The site on the BolA protein of a Porticoccaceae bacterium poses a mixed chemical problem. An exposed strand edge offers backbone hydrogen bonds, while the helical surface beside it mingles greasy side chains with polar ones. A binder has to cover nonpolar surface without stranding polar groups away from water.

Target sequence: MNQNEINDLLNSNFKNSVIKVTLKDSYCNIFIASDQFKGLSKLKCQQLVYSYISEQIASGSIHAVDLKLMTLQEYRNEDSPK

Starting nanobody (VHH): QVQLQESGGGLVQAGGSLRLSCAASGRWDDIFAMGWFRQAPGTEREFVAAILIGNGKEYYADSVKGRFTISIDKAKNTVYLQMNSLKPEDTAVYYCAAVSVSGTTVRLNYWGQGTQVTVSS

Structure prediction before any mutation:
Amino acid sequence: MNQNEINDLLNSNFKNSVIKVTLKDSYCNIFIASDQFKGLSKLKCQQLVYSYISEQIASGSIHAVDLKLMTLQEYRNEDSPK
Amino acid sequence: QVQLQESGGGLVQAGGSLRLSCAASGRWDDIFAMGWFRQAPGTEREFVAAILIGNGKEYYADSVKGRFTISIDKAKNTVYLQMNSLKPEDTAVYYCAAVSVSGTTVRLNYWGQGTQVTVSS
Repeated sequence: MNQNEINDLLNSNFKNSVIKVTLKDSYCNIFIASDQFKGLSKLKCQQLVYSYISEQIASGSIHAVDLKLMTLQEYRNEDSPK
Repeated sequence: QVQLQESGGGLVQAGGSLRLSCAASGRWDDIFAMGWFRQAPGTEREFVAAILIGNGKEYYADSVKGRFTISIDKAKNTVYLQMNSLKPEDTAVYYCAAVSVSGTTVRLNYWGQGTQVTVSS
């Protein structure tokens, strides 16, 4: 599985979102800024993302995934925390 | 850390059944998924089946779908693989594996030592 395939899978599930995927040696870094995270705890945000790629993780197509997740508002306010 | 111990392998006739068990010990509270992989001599290790701990969703390789069933007993920290309608091509060393969660990272990093399954015609 390659970086573009992961990126396409996430883009099909996170509309109007900022998505960045880096895949190196089956280690995958995923950044998503999305309004779909609005009102969710950090754990629920992680579970939502994992739900879309759980088959790839469980089958070993991706050996490791690291997530950085936020809302679009948090992304736009990145240098101005409240 | 998690340690995995497989059991239940053996020799069985084609068309027969075996049930593999994988007992997990140590700190397993942060396990995202458990599953089974297999490797025949001269081949790469291949995925067989997995189960997500949180919601119980099951995944199977196409070659075993309909014949193999994965299940979990959370009280015993044990995952099972029921293998029915076995074929000689199912002959392999079967490995239990676990996907752990640490902070924001999910990683397939725990492996058992393997149990041999041999299916004779």

Numbering runs sequentially along each chain rather than following an antibody scheme. All structures and binding outcomes here were computed, and none was measured.

In the starting model, the binder's CDR3 ran along the target's strand, with Thr104, Val106 and Leu108 making backbone hydrogen bonds to target Leu67, Val65 and His63, respectively. Binder Phe32 in CDR1 and Leu52 and Tyr59 in CDR2 lay against the helical surface, and framework Phe37 and Phe47 met target Ser59. Each mutant was made from the best design so far and compared with it.

Introduced into the starting design, V106R produced a large predicted loss in binding. The CDR3 valine had rested against target Tyr50 and Ile57, and with arginine the complex could no longer be modelled reliably. A long, charged side chain probably suited that nonpolar patch poorly. The starting design stayed.

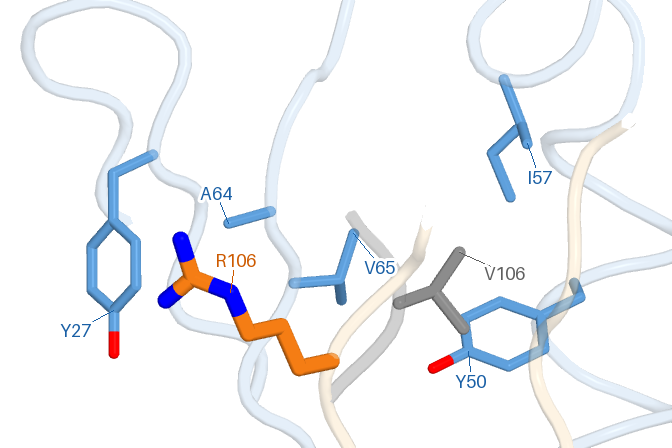
Close-up of V106R near target Tyr50, Ile57 and Val65, with the old side chain gray, the new one orange and target residues blue. Here and below, any dashes link polar atoms that lie close in one sampled model; the text counts only contacts that most of the models share.

My guess from the prediction was that Y59M weakened binding. This CDR2 tyrosine had hydrogen-bonded to target Ser54 and lain against Ser54 and Glu55. The mutant had no dependable placement and was dropped. Methionine lacks both the hydroxyl and the flat ring, and either could have mattered.

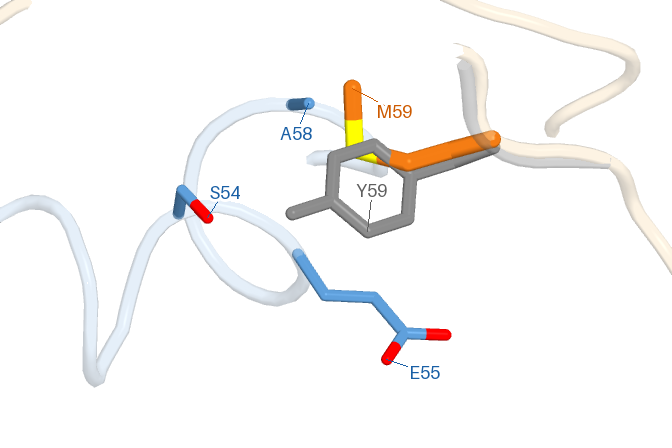
Y59M overlaid on the earlier pose, with target Ser54, Glu55 and Ala58.

The L108K mutation compromised predicted affinity. The binder's leucine had paired with the backbone of target His63, whereas lysine made no lasting contact. Elsewhere in CDR3, Thr104 lost its hydrogen bond to target Tyr50, Thr105 lost its bond to Asp66, and Val106 left Tyr50. Binder Val101 reached Tyr50 and Arg107 found Ile57 and the Ile62 backbone, but apparently this did not compensate. Leucine was retained.

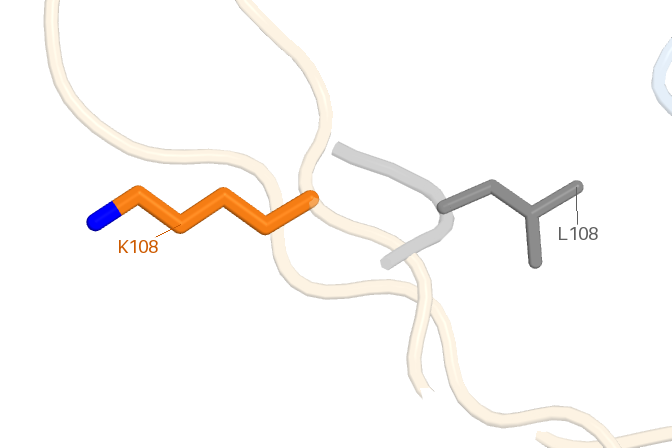
L108K with the old binder overlaid on the new pose and no target residue close enough to draw.

Should F32I/R107P/L108I be adopted, the calculation said, the target would be held far more weakly. Binder Phe32 had covered target Tyr50, Ser54 and Ile57, Arg107 had touched Ala64, and Leu108 had bonded to His63. No trustworthy complex emerged, and the set was discarded. Proline can disrupt a strand and isoleucine offers less surface than phenylalanine, but the blame could not be divided.

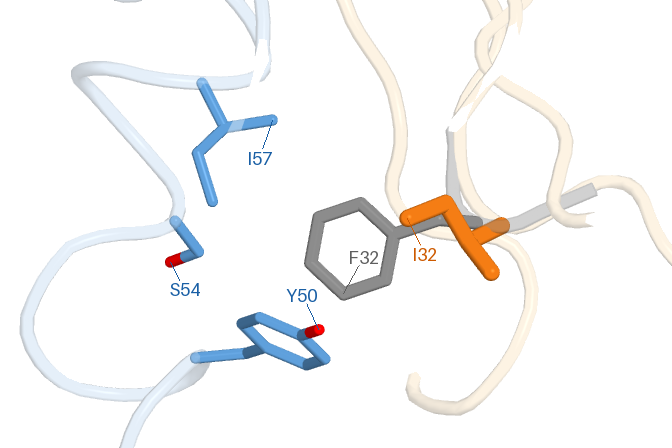
F32I overlaid on the earlier pose, with target Tyr50, Ser54 and Ile57.

Next came R107T, predicted to be about as tight a binder as the best design so far. Threonine touched target Ala64 just as arginine had, suggesting that this CDR3 position needed neither length nor positive charge. With nothing gained, arginine stayed.

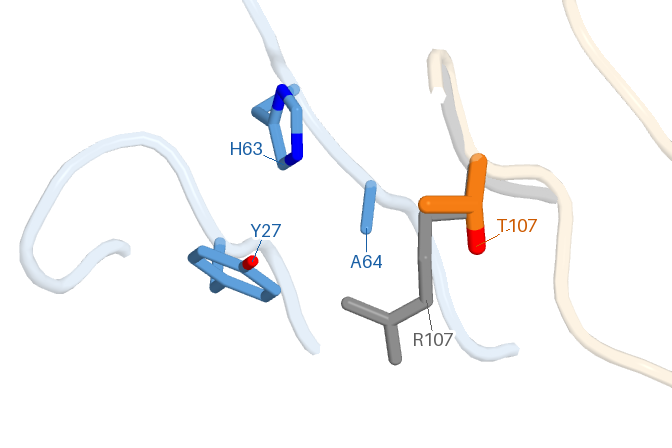
R107T beside target Tyr27, His63 and Ala64.

With F32Y/L52I/T104N installed, the nanobody was predicted to be a superior binder. Its Tyr32 kept target Tyr50 and Ile57 but let go of Ser54, and Ile52 only grazed Ser54 and Ala58. Asn104 preserved the backbone bonds to target Tyr50 and Leu67 while trading a hydrogen bond with Asp66 for one with Gln46. Binder Gly103 also bonded to Gln46 through its backbone, and Val106 gained side-chain contact with Val65. A better-seated CDR3 was a plausible cause, though no mutation was tested alone. This became the best design so far.

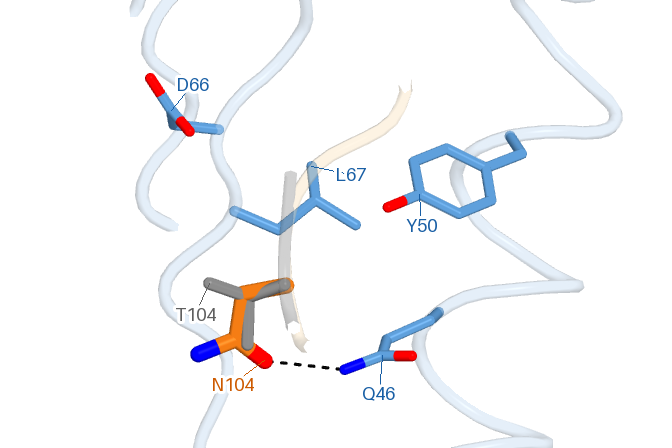
T104N among target Gln46, Tyr50, Asp66 and Leu67.

Added to that design, V106L produced a predicted gain in binding and was carried forward. Leucine touched the same target residues as valine (Tyr50, Ile57 and Val65) and kept the backbone pairing with Val65. Since the partners were unchanged, I inferred that its extra carbon filled the hydrophobic patch more completely.

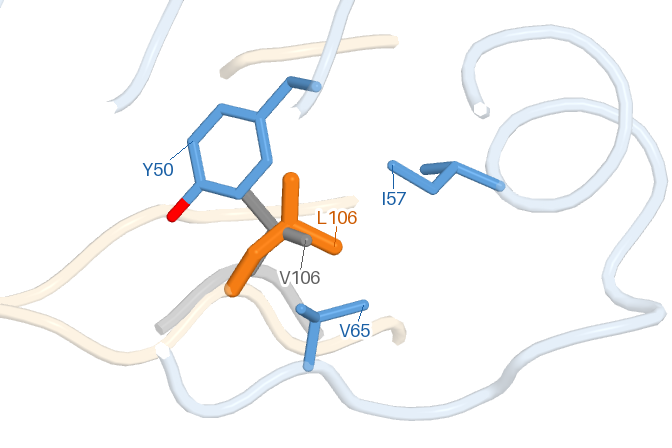
V106L against target Tyr50, Ile57 and Val65.

For V101S, my reading of the prediction was that binding weakened. This CDR3 valine now leaned on target Tyr50, and serine did not sustain that contact. Binder Leu106 also slipped off Val65, although Asn104 picked up contacts with Tyr50 and Leu67. Uncovering part of the tyrosine ring may have been the cost, and valine stayed.

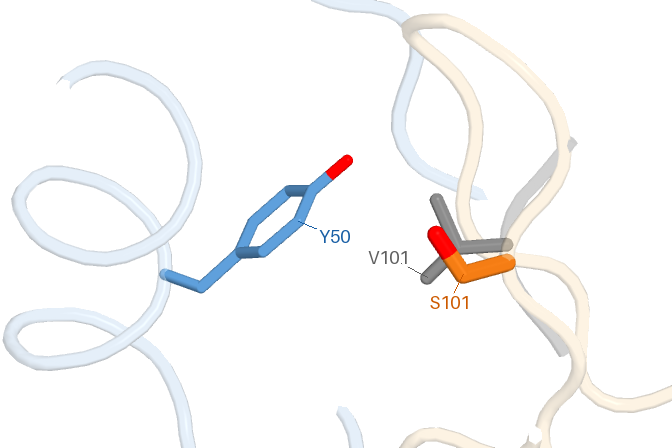
V101S next to target Tyr50.

The Y32L mutation severely compromised computed affinity. The CDR1 tyrosine had spanned target Tyr50 and Ile57, whereas leucine met Gln47 and Tyr50, and the whole binder shifted. Its Tyr59 lost the Ser54 hydrogen bond and the Ala58 contact, and Asn104 lost Gln46. New nonpolar contacts from binder Val99, Leu106 and Leu108 did not rescue it. An aromatic ring here seemed to help position the binder, so tyrosine was kept.

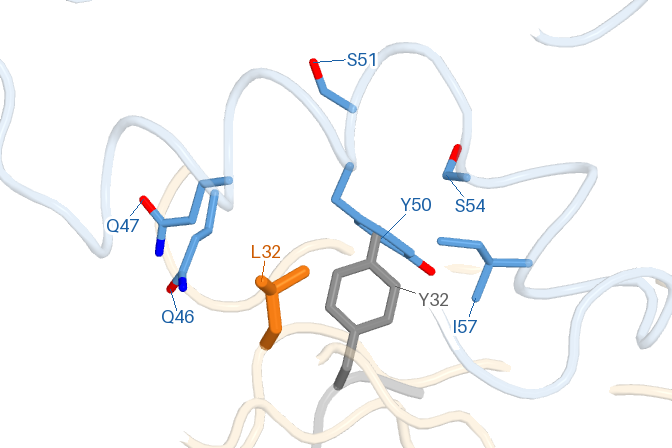
Y32L with target Gln47, Tyr50, Ser54 and Ile57.

Were L108N adopted, the target was expected to be held more weakly. Asparagine kept both the backbone bond and the side-chain contact with target His63, and the only visible loss was between neighboring binder Arg107 and target Ala64. The contacts explained little, but together with the lysine result this suggested a preference for a nonpolar residue. Leu108 remained.

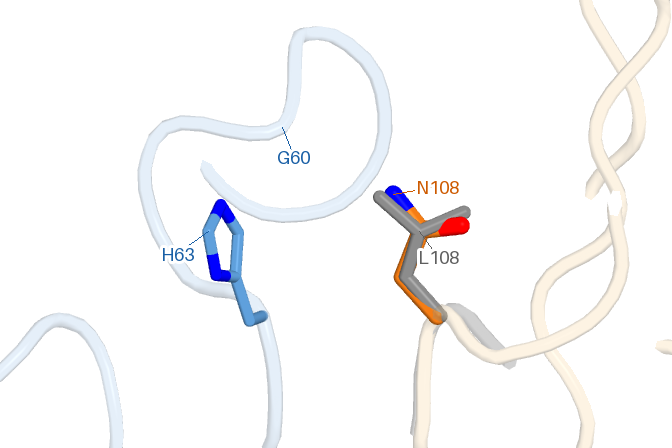
L108N near target Gly60 and His63.

When L106N was evaluated, it was predicted to be a far looser binder than the best design so far. Leucine's contacts with target Tyr50, Ile57 and Val65 gave way to a complex too uncertain to interpret. Asparagine is close to leucine in size, so polarity was the likely problem: its amide would shed water with little to bond to. It was rejected.

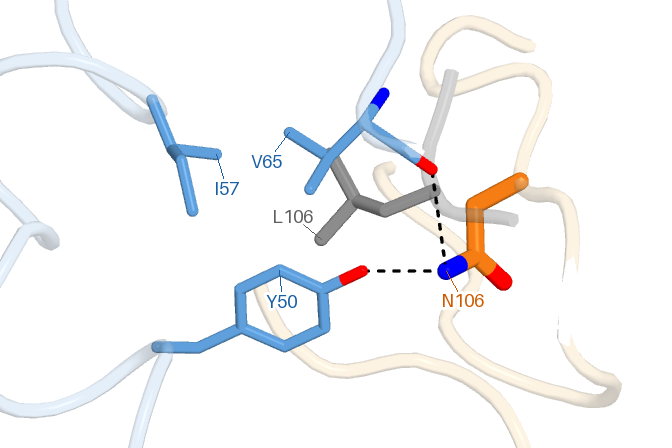
L106N with target Tyr50, Ile57 and Val65.

With V99Y in place, the model gave a roughly equivalent binder. This CDR3 valine had touched only target Ile57. Tyrosine added Ala58 and hydrogen bonds to the backbone of Ile57 and Gly60, while binder Leu106 lost side-chain contact with Val65. New hydrogen bonds often merely replace those made to water, which might explain the lack of benefit. Valine stayed.

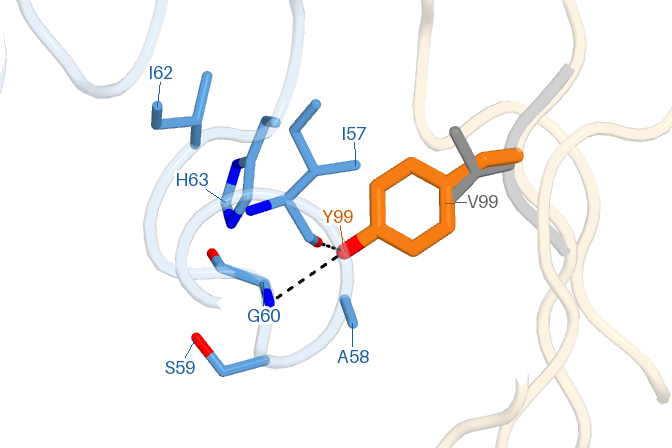
V99Y near target Ile57, Ala58 and Gly60.

Introduced into the best design so far, G54Y produced a gain in predicted binding and was kept. The CDR2 glycine had made no persistent contact, but tyrosine reached target Gln47. An aromatic ring can lie flat against a glutamine side chain, and this one probably extended the interface without disturbing the rest.

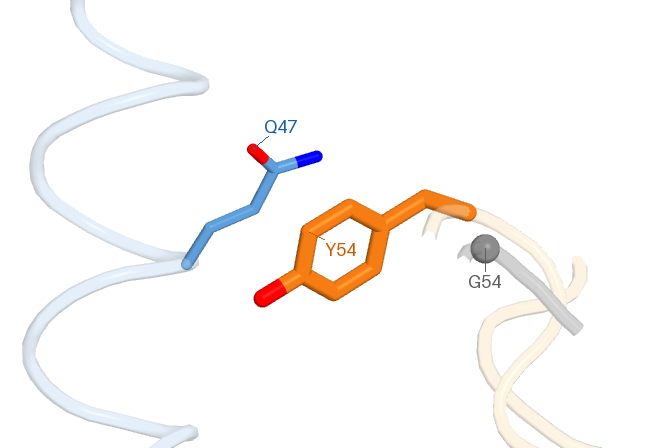
G54Y beside target Gln47.

Judging by the prediction, Y59K/G103Y/L106F weakened binding drastically. Binder Tyr59 had engaged target Ser54, Glu55 and Ala58, Gly103 had bonded to Gln46, and Leu106 had filled the nonpolar patch. The mutant could not be placed with any certainty and was set aside. Losing the tyrosine, restricting the glycine's backbone or crowding the patch could each have contributed.

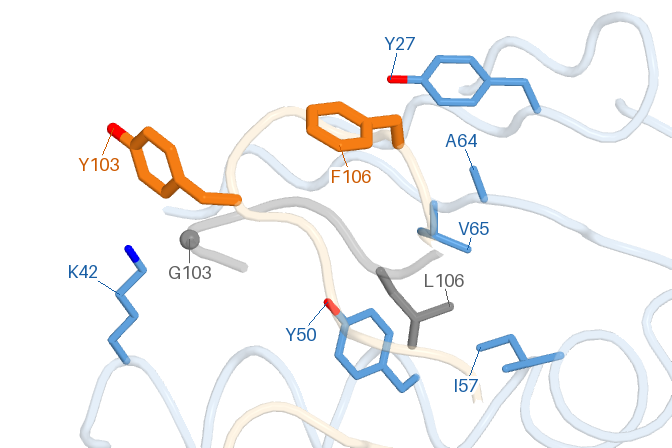
L106F and G103Y overlaid on the earlier pose, with target Lys42, Tyr50, Ile57 and Val65.

The V99A mutation largely spared predicted affinity. Alanine only brushed target Ile57, and binder Leu106 again lost side-chain contact with Val65. Since both shrinking and enlarging binder residue 99 made little difference, it appeared to contribute little, and that Val65 contact also looked dispensable. Valine was left in place.

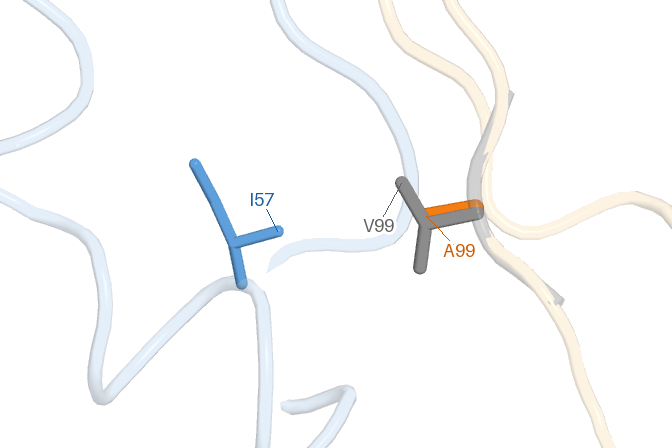
V99A next to target Ile57.

Adopting Y59N/N104W/L106M was predicted to leave the target held much more weakly. Binder Asn59 lost the hydrogen bond to target Ser54 and scarcely reached Glu55 and Ala58. Trp104 spread over Lys42, Gln46, Leu67 and Leu69 but gave up the hydrogen bond that Asn104 had by then formed with Lys42. Met106 kept Tyr50 and Ile57 without side-chain contact to Val65, and both CDR3 residues kept their strand pairing. Binder Tyr32 left Ile57, while Ile52 and Thr105 settled against Ser54 and Asp66. Removing Tyr59 had hurt before, making it a suspect, though not a proven one. The set was dropped.

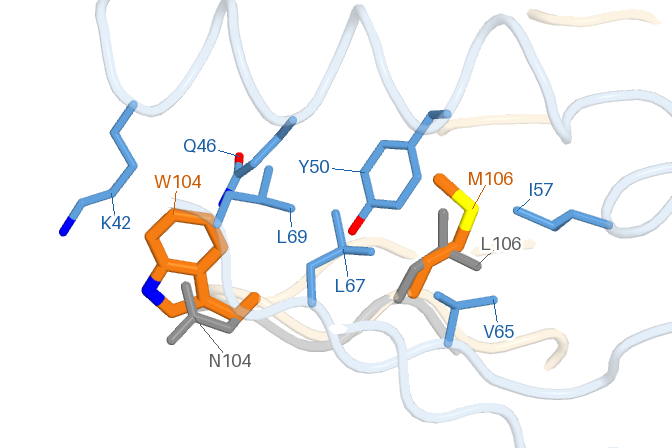
N104W and L106M with target Lys42, Gln46, Tyr50, Ile57, Val65, Leu67 and Leu69.

On evaluation, S102R was computed to bind about as tightly as the best design so far. Neither serine nor arginine at this CDR3 position held on to the target, so the added charge presumably stayed in solvent. Serine was retained.

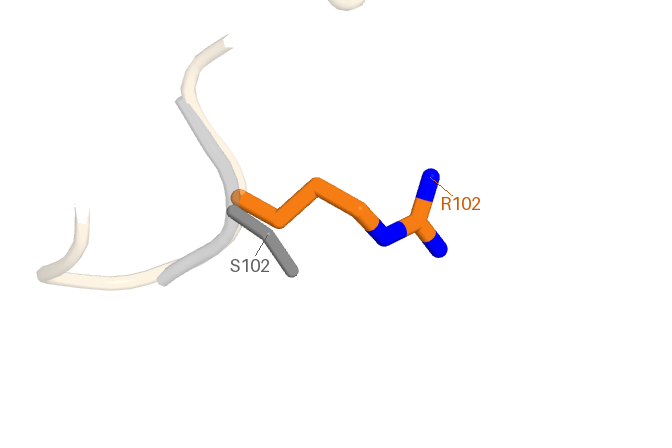
S102R, with no target residue close enough to draw.

With A33S installed, the nanobody was expected to be an essentially equivalent binder. This CDR1 alanine had no regular target partner, and serine only skimmed target Ala58, apparently too lightly to matter. It was not carried forward.

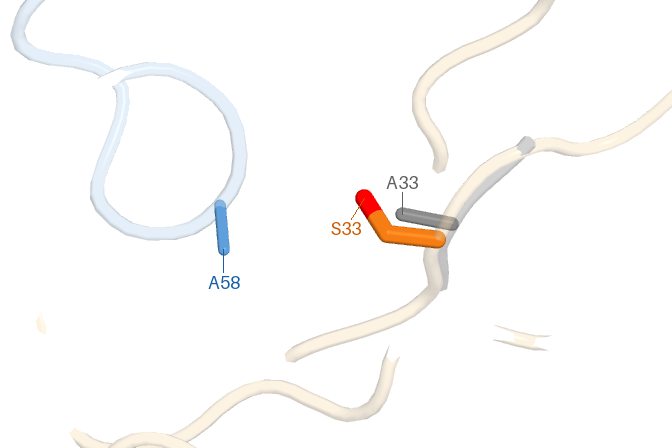
A33S near target Ala58.

The best design overall carried F32Y/L52I/G54Y/T104N/V106L. It was predicted to bind far better than the starting nanobody, and its interface was modelled with confidence.

Final sequence: QVQLQESGGGLVQAGGSLRLSCAASGRWDDIYAMGWFRQAPGTEREFVAAIIIYNGKEYYADSVKGRFTISIDKAKNTVYLQMNSLKPEDTAVYYCAAVSVSGNTLRLNYWGQGTQVTVSS

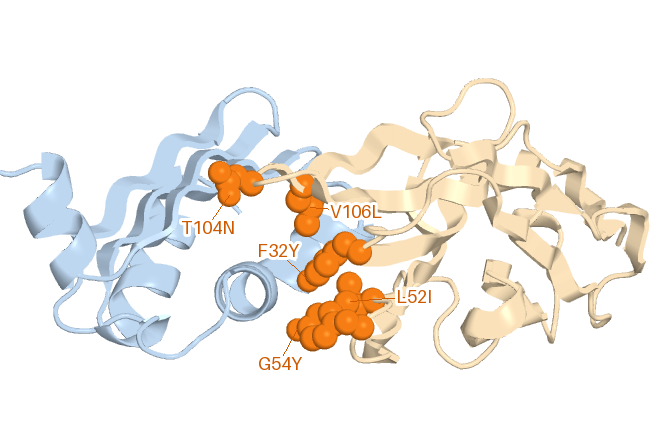
The whole final complex, with the target pale blue, the binder pale orange and the side chains that differ from the start as orange spheres.

Overall, the predictions favored a CDR3 paired with the target's strand at His63, Val65 and Leu67, placing a medium-sized aliphatic side chain against target Tyr50, Ile57 and Val65. At that binder position, 106, leucine did better than valine, while charged or polar replacements fared very badly.

Around this core, they favored an aromatic residue at binder position 32 over target Tyr50 and Ile57, Tyr59 bonded to target Ser54, and Tyr54 reaching target Gln47. Nonpolar side chains were preferred at binder positions 101 and 108, although the Val101 contact was not evident in the final model. Gly103 and Asn104 supplied hydrogen bonds to target Gln46 and Lys42, but their separate contributions were never isolated. Binder positions 33, 99, 102 and 107 tolerated the single mutations tried without benefiting.

The changes to avoid, according to these predictions, were putting polar residues at binder positions 101, 106 or 108 and exchanging the rings at 32 or 59 for non-aromatic side chains.